User: The target is a PNPLA domain-containing protein from Chloracidobacterium.

Target sequence: MPALRLTEPVSLALAAGGARGVAHVGALEALVAHGFRIREIVGSSVGALIAAYYAGVGLSLDEMRALGLGLASRHLLAWAAARRAPRFAQGYFRRRAGIVPEYLERLERASGRQLCHGVERIGLLAFDAVSGREILLHSEMPDFPLADATRGAVAIPFVYPARELRLGGRRLRLSDAGGRNRLPIEYLFAAPFAPRQIIVSDIANRLAHRRENAAKVEAWQARYPEMPIQVVTPDALGRGMLLYRQKDLADLVASGRAATEALLQGAPRPPSD

Starting minibinder sequence: MSKEDSIKFVKLVSKLLKMLDNDDYTKEEAKDILYKIYKIKKKNFPDEDLDFDKMLEKIFGNGDY

The two are predicted to dock like this:
Amino acid sequence: MPALRLTEPVSLALAAGGARGVAHVGALEALVAHGFRIREIVGSSVGALIAAYYAGVGLSLDEMRALGLGLASRHLLAWAAARRAPRFAQGYFRRRAGIVPEYLERLERASGRQLCHGVERIGLLAFDAVSGREILLHSEMPDFPLADATRGAVAIPFVYPARELRLGGRRLRLSDAGGRNRLPIEYLFAAPFAPRQIIVSDIANRLAHRRENAAKVEAWQARYPEMPIQVVTPDALGRGMLLYRQKDLADLVASGRAATEALLQGAPRPPSD
Amino acid sequence: MSKEDSIKFVKLVSKLLKMLDNDDYTKEEAKDILYKIYKIKKKNFPDEDLDFDKMLEKIFGNGDY
Repeated sequence: MPALRLTEPVSLALAAGGARGVAHVGALEALVAHGFRIREIVGSSVGALIAAYYAGVGLSLDEMRALGLGLASRHLLAWAAARRAPRFAQGYFRRRAGIVPEYLERLERASGRQLCHGVERIGLLAFDAVSGREILLHSEMPDFPLADATRGAVAIPFVYPARELRLGGRRLRLSDAGGRNRLPIEYLFAAPFAPRQIIVSDIANRLAHRRENAAKVEAWQARYPEMPIQVVTPDALGRGMLLYRQKDLADLVASGRAATEALLQGAPRPPSD
Repeated sequence: MSKEDSIKFVKLVSKLLKMLDNDDYTKEEAKDILYKIYKIKKKNFPDEDLDFDKMLEKIFGNGDY
């Protein structure tokens, strides 16, 4: 496999996995601390959330870490309940959503026209129920709808309602695509993206899913044999998406950082059984 | 959603949030409440393709639930 080059920008593919996505923050921390420039980010589900808040809203990595560690399962479920509850109970659940309303407000205020941290392009994967296909909402499209795309990308079926919007005269009904496409690496190989080297952060919680993701990456590596494509595999096996204890989130961030540091020392680990 | 179902929904979700807030629950206790919430949703949206086992897989991240 071709080695990563510090002199070249990185295109980052962030896998789906709900709350396990805090491990992506650990990976980002390690890459930036090592001196890599992150130029492009594509993400599915929580991977899209990370891309939007890091590059779109412009949270520092310290803020990203604090957000990830401060976000409890009960906050997410209370917000979900507020969106579906009868009117008399909506305020009750909204008051129990913790930091969620504040960070959604910050997302809504961000324009998405100028990205942060030197990131030049982001792609947020969603499923569009109108067309029946997945769609990548990317920052180079006209009138890129950062907030709507982000909220649609994480609108997990059953838990959150789909996000409805109009884009270029088309009606879209967006929901989370993470169950259909956990690892959206293919979008880095299409316009407007222009990867020089790729890092994949794979937070799959089952060995079978890790093997599927590895096979997908191997197929792309075979098509582009000179492209450095490297996989970071934080220790996310057996961990859930929505029901977490707070201590598990800190372990995930540390695992994402450690797995990335090991890769950067030239000794990436293969997926384990 | 009927008034009866709305009250049940609020009570069940509130109980789940208390369990999570205390960080003191078993997987079976959480599954029991989630199943009751699922039944309310399936009753009120019978044409939706709701799969309780797939929902549990997403929530807990473990194998068969």

All structures and binding changes here are computed predictions, not measurements.

Does the binder's F9Y variant show enhanced affinity over the starting design?

Expert: No, predicted affinity is comparable. In binder helix 1, F9 rests against target A81, R84 and A85. Tyrosine keeps the latter two contacts, so either ring seems to serve. The starting design remains the current lead.

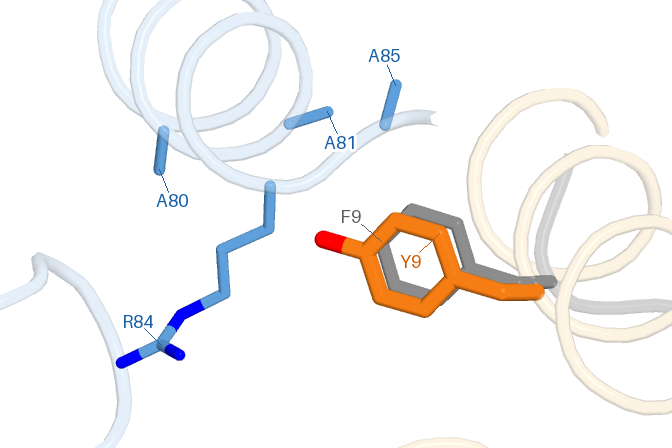
F9Y beside target A81, R84 and A85, with the old side chain gray, the new one orange and target residues blue. Throughout, dashed lines are the polar contacts of just the one model drawn; the description keeps to bonds found in a majority of the models.

User: Is the effect of V13N on affinity positive, negative, or null?

Expert: Positive, by a large predicted margin, making this the current lead. Both valine and the more polar asparagine sit against target A81 and F93 from helix 1, while binder D23 loses its salt bridge to target R245. These contacts don't explain the gain.

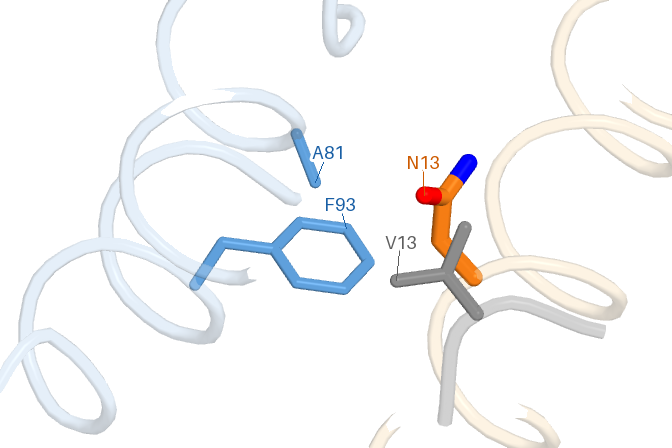
V13N beside target A81 and F93.

User: Is binding lower or higher after E57T?

Expert: Neither; it is predicted to be essentially the same. Threonine gives up the salt bridge from E57, in helix 3, to target R206, suggesting that this charge pair adds little.

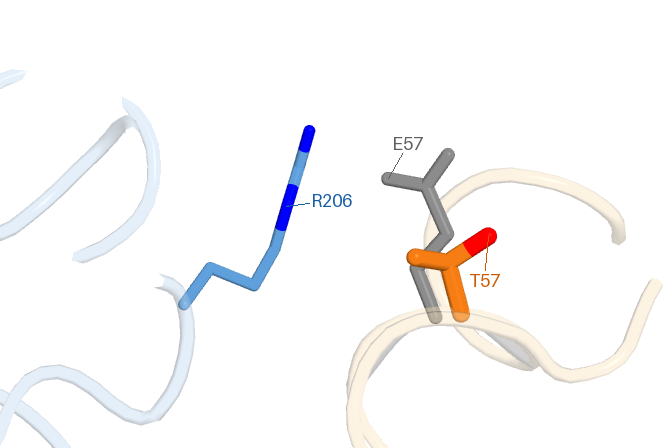
E57T with target R206.

User: Briefly: Y65F and binding?

Expert: No predicted effect. Y65, the binder's last residue, only grazes target N205, and phenylalanine finds no lasting contact. The hydroxyl appears dispensable in this design.

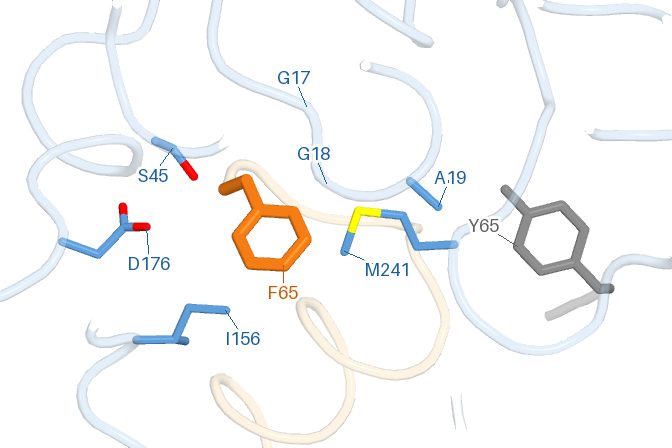
Y65F with target G17, S45, D176 and M241, the old binder overlaid on the new pose.

User: Could E57Y cost the binder some of its grip?

Expert: No, the modelled grip stays as before. Tyrosine lies against target R206 in place of the salt bridge. Glutamate, threonine and tyrosine all fare alike, and the current lead keeps E57.

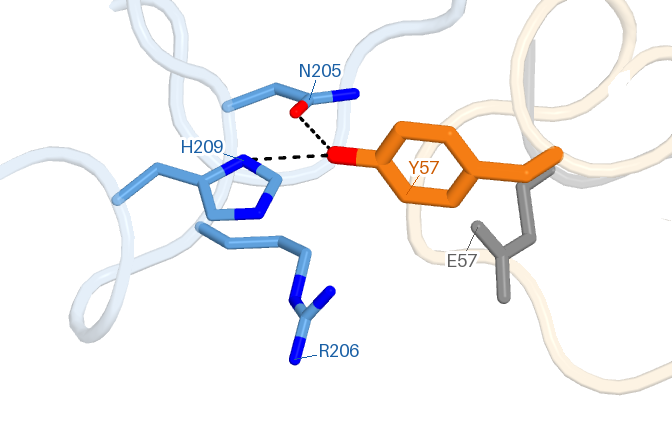
E57Y with target N205, R206 and H209.

User: If F9Y and A30I are made together, does binding suffer?

Expert: No, predicted binding actually improves, and both join V13N in the current lead. Y9 keeps the ring's contacts with target A81, R84 and A85 and adds a hydrogen bond to the A81 backbone. In helix 2, A30 brushes target L243, whereas I30 has no stable partner. Binder L20 loses its contact with target L243, and binder K41 and L50 lose contacts with target F158.

The new bond may help, but F9Y alone makes no clear difference in the starting design, so neither substitution can take the credit.

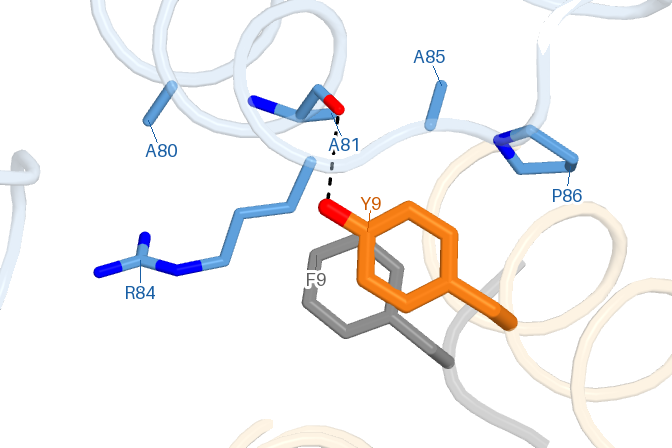
F9Y with target A81, R84, A85 and P86.

User: Does the D64E variant show enhanced affinity over the current lead?

Expert: No, computed affinity is comparable. In the binder's tail, D64 skims target G179 and H209. The longer glutamate forms a salt bridge with target R182 and a hydrogen bond with H209, but the cost of shedding water and ordering a loop may offset them.

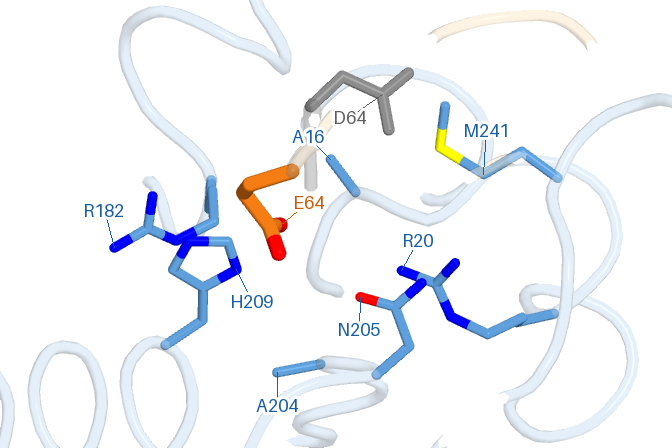
D64E with target R182, N205 and H209.

User: Is the effect of S14Y positive, negative, or null?

Expert: Negative for predicted affinity. S14, in helix 1, hydrogen-bonds to target Y92; tyrosine touches Y92 without that bond. Binder Y9 also loses its bond to target A81, and contacts around target F158 rearrange. The bulky ring may disturb how the helix sits.

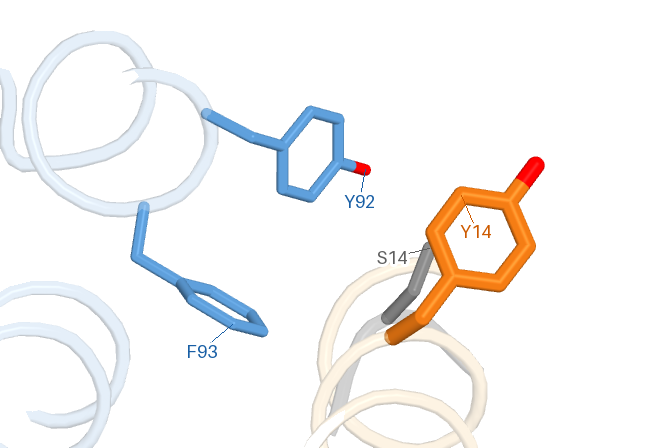
S14Y beside target Y92 and F93.

User: Is binding lower or higher after K41R?

Expert: Higher in the prediction, so K41R joins the current lead. Both side chains extend from helix 2 to touch target R84, despite sharing its positive charge. Arginine adds a hydrogen bond to the backbone of target F158, and binder L50 regains contact with F158. Arginine's longer reach and additional hydrogen-bond donors plausibly suit this spot.

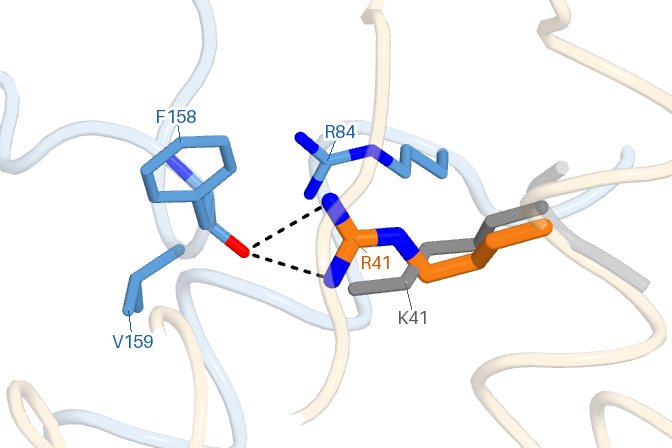
K41R with target R84, F158 and V159.

User: Briefly: R41I and binding?

Expert: It impairs predicted binding. Isoleucine touches target R84 and F158 and removes the charge repulsion, but its side chain cannot bond to the F158 backbone. Binder Y9 also loses its bond to target A81. Those bonds seem to outweigh the repulsion, and R41 stays.

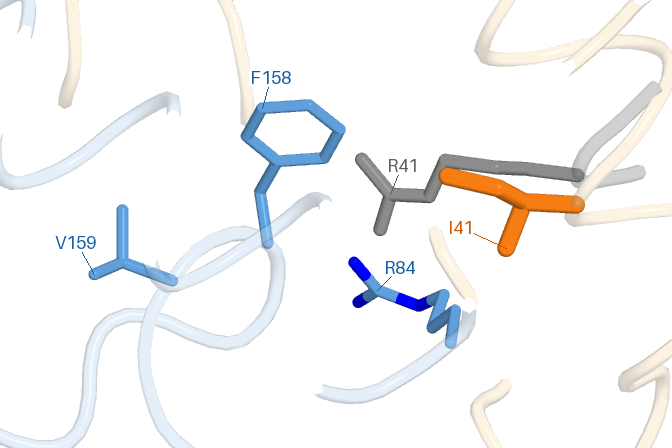
R41I with target R84, F158 and V159.

User: Could D49W with I59M cost the binder some grip?

Expert: Yes, the modelled grip loosens greatly. Binder loop residue D49 hardly reaches target F158, whereas tryptophan lies against F158, Y160 and P161. In helix 3, I59 makes backbone hydrogen bonds to target L242 and L243; methionine loses them and contacts target F158 and M241. The whole binder shifts, with Y9 and R41 leaving target R84. That displacement may explain the loss, though neither substitution can be singled out.

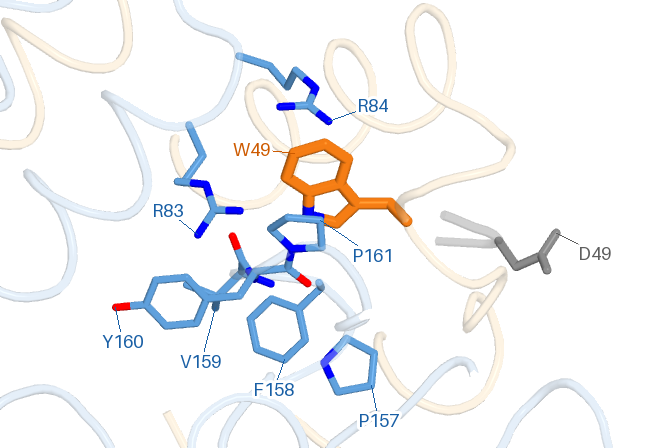
D49W with target F158, Y160 and P161, the old binder overlaid on the new pose.

User: If Y25V is made, does binding suffer?

Expert: No, it is expected to hold steady. Y25, in the loop after helix 1, leans on target L243, and the shorter valine has no persistent contact. That interaction appears to matter little.

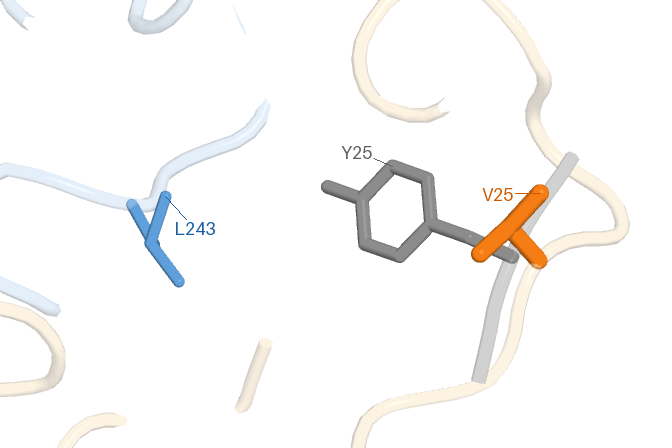
Y25V with target L243.

User: Does the variant with K58L and I59L show enhanced affinity over the current lead?

Expert: No, predicted affinity is diminished. In helix 3, L58 keeps lysine's contact with target I156 and adds F158 and M241. L59 retains the backbone bonds to target L242 and L243 and also nestles against them. However, binder M55 leaves target F158, and binder Y65 loses hydrogen bonds to target R20 and D176. The added packing may come at its neighbors' expense, but each substitution's share is unknown.

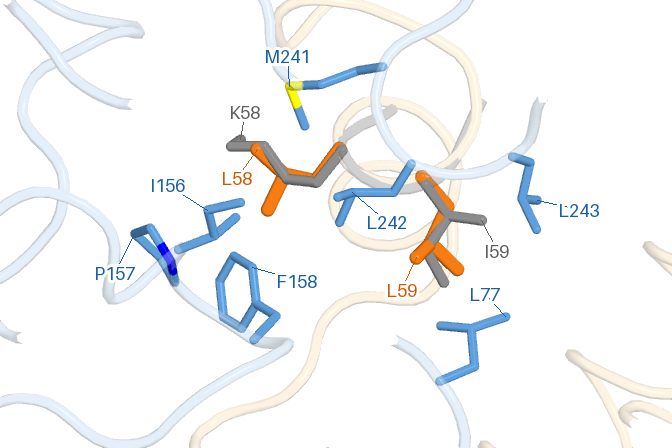
K58L and I59L with target I156, F158, M241, L242 and L243.

User: Is the effect of N13L on affinity positive, negative, or null?

Expert: Negative, with a large predicted loss. Leucine touches target A81 and F93 just as asparagine does, but binder Y9 and Y65 lose hydrogen bonds to the target. Since valine also fares far worse than asparagine, this site seems to prefer a compact polar side chain, although its direct contacts don't show why.

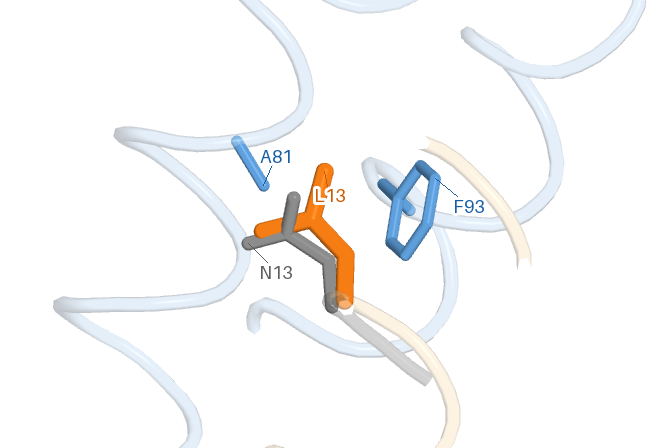
N13L beside target A81 and F93.

User: Is binding lower or higher after S6A?

Expert: Neither; computed binding is essentially the same. Early in helix 1, either small side chain meets target P86, so the serine hydroxyl seems unnecessary.

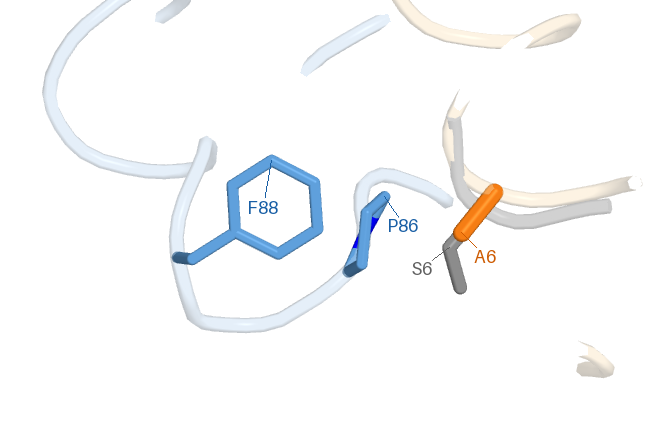
S6A with target P86 and F88.

User: Briefly: L17Q and binding?

Expert: It impairs binding in the prediction. From helix 1, L17 fits among target R74, L77, A78, F93 and R96. Glutamine gains a hydrogen bond to the R74 backbone but keeps only R74 and A78 as partners. One polar bond apparently cannot replace that broad nonpolar packing.

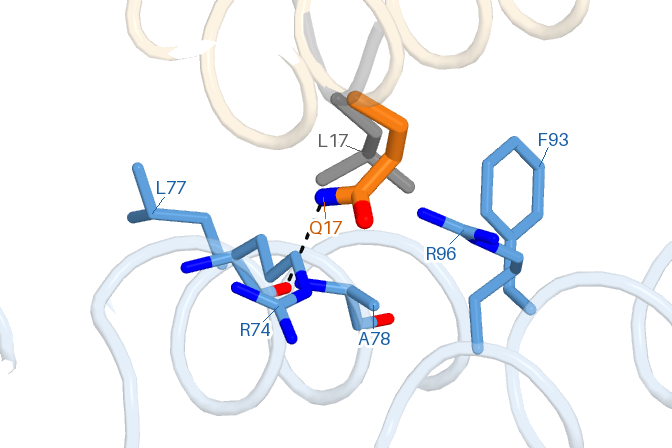
L17Q among target R74, L77, A78, F93 and R96.

User: Could Y9V cost the binder some of its grip?

Expert: Yes, the predicted grip loosens sharply. Valine loses tyrosine's contacts with target A81, R84 and A85, including the backbone hydrogen bond, and binder F45 leaves R84. Both phenylalanine and tyrosine reach this patch, so valine is probably too short.

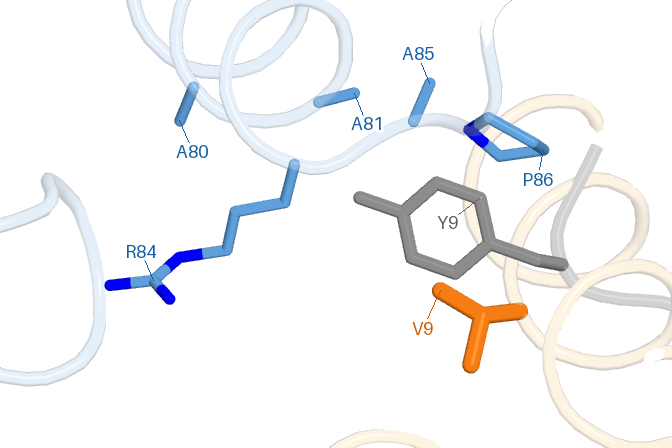
Y9V with target A81, R84 and A85.

User: If K58A is made, does binding suffer?

Expert: No, it is predicted to hold steady. Lysine's packing against target I156 gives way to glancing contacts there and nearby. Binder Y65 again loses its bonds to target R20 and D176, which suggests that losing them does not by itself explain the other variants' setbacks. The current lead keeps K58.

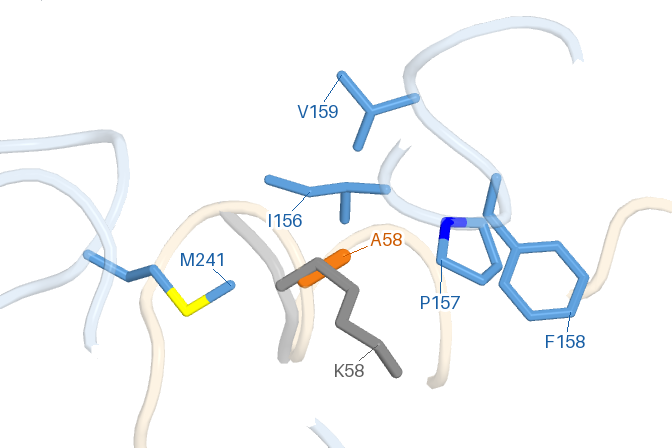
K58A with target I156, P157, V159 and M241.

User: Which design is best overall, and what does this target want from a binder?

Expert: The best carries F9Y, V13N, A30I and K41R, and is predicted to bind far better than the start.

Its sequence: MSKEDSIKYVKLNSKLLKMLDNDDYTKEEIKDILYKIYKIRKKNFPDEDLDFDKMLEKIFGNGDY

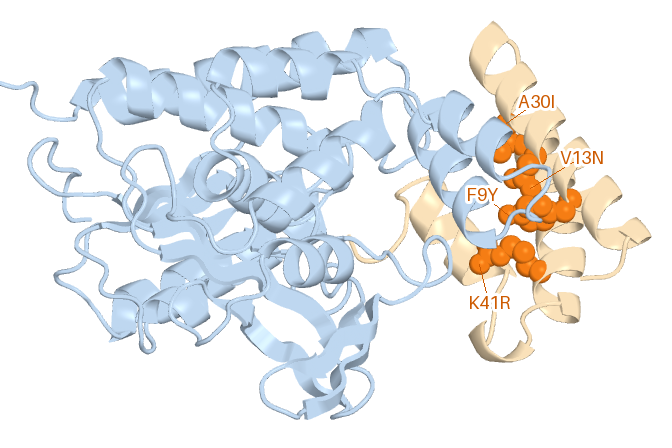
The final complex, with the target pale blue, the binder pale orange and the side chains that differ from the start as orange spheres.

The predictions favor binder helix 1 seated along the target surface from S73 to R96. That means an aromatic ring at binder position 9, where tyrosine can bond to the target A81 backbone, asparagine at 13, small serine at 14 and nonpolar leucine at 17. In helix 2, they favor arginine at 41, reaching the target F158 backbone. In helix 3, isoleucine at 59, with its backbone paired to target L242 and L243, is the safer choice, though that evidence comes only from double substitutions.

Binder positions 6, 25, 57, 64 and 65 tolerate the substitutions tried, 58 accepts alanine, and the contribution of I30 is unresolved. The predictions argue against valine at 9, valine or leucine at 13, a bulky ring at 14, glutamine at 17, isoleucine at 41, and the pairs D49W with I59M and K58L with I59L. Extra contacts alone do not ensure better predicted binding, especially when they displace existing ones.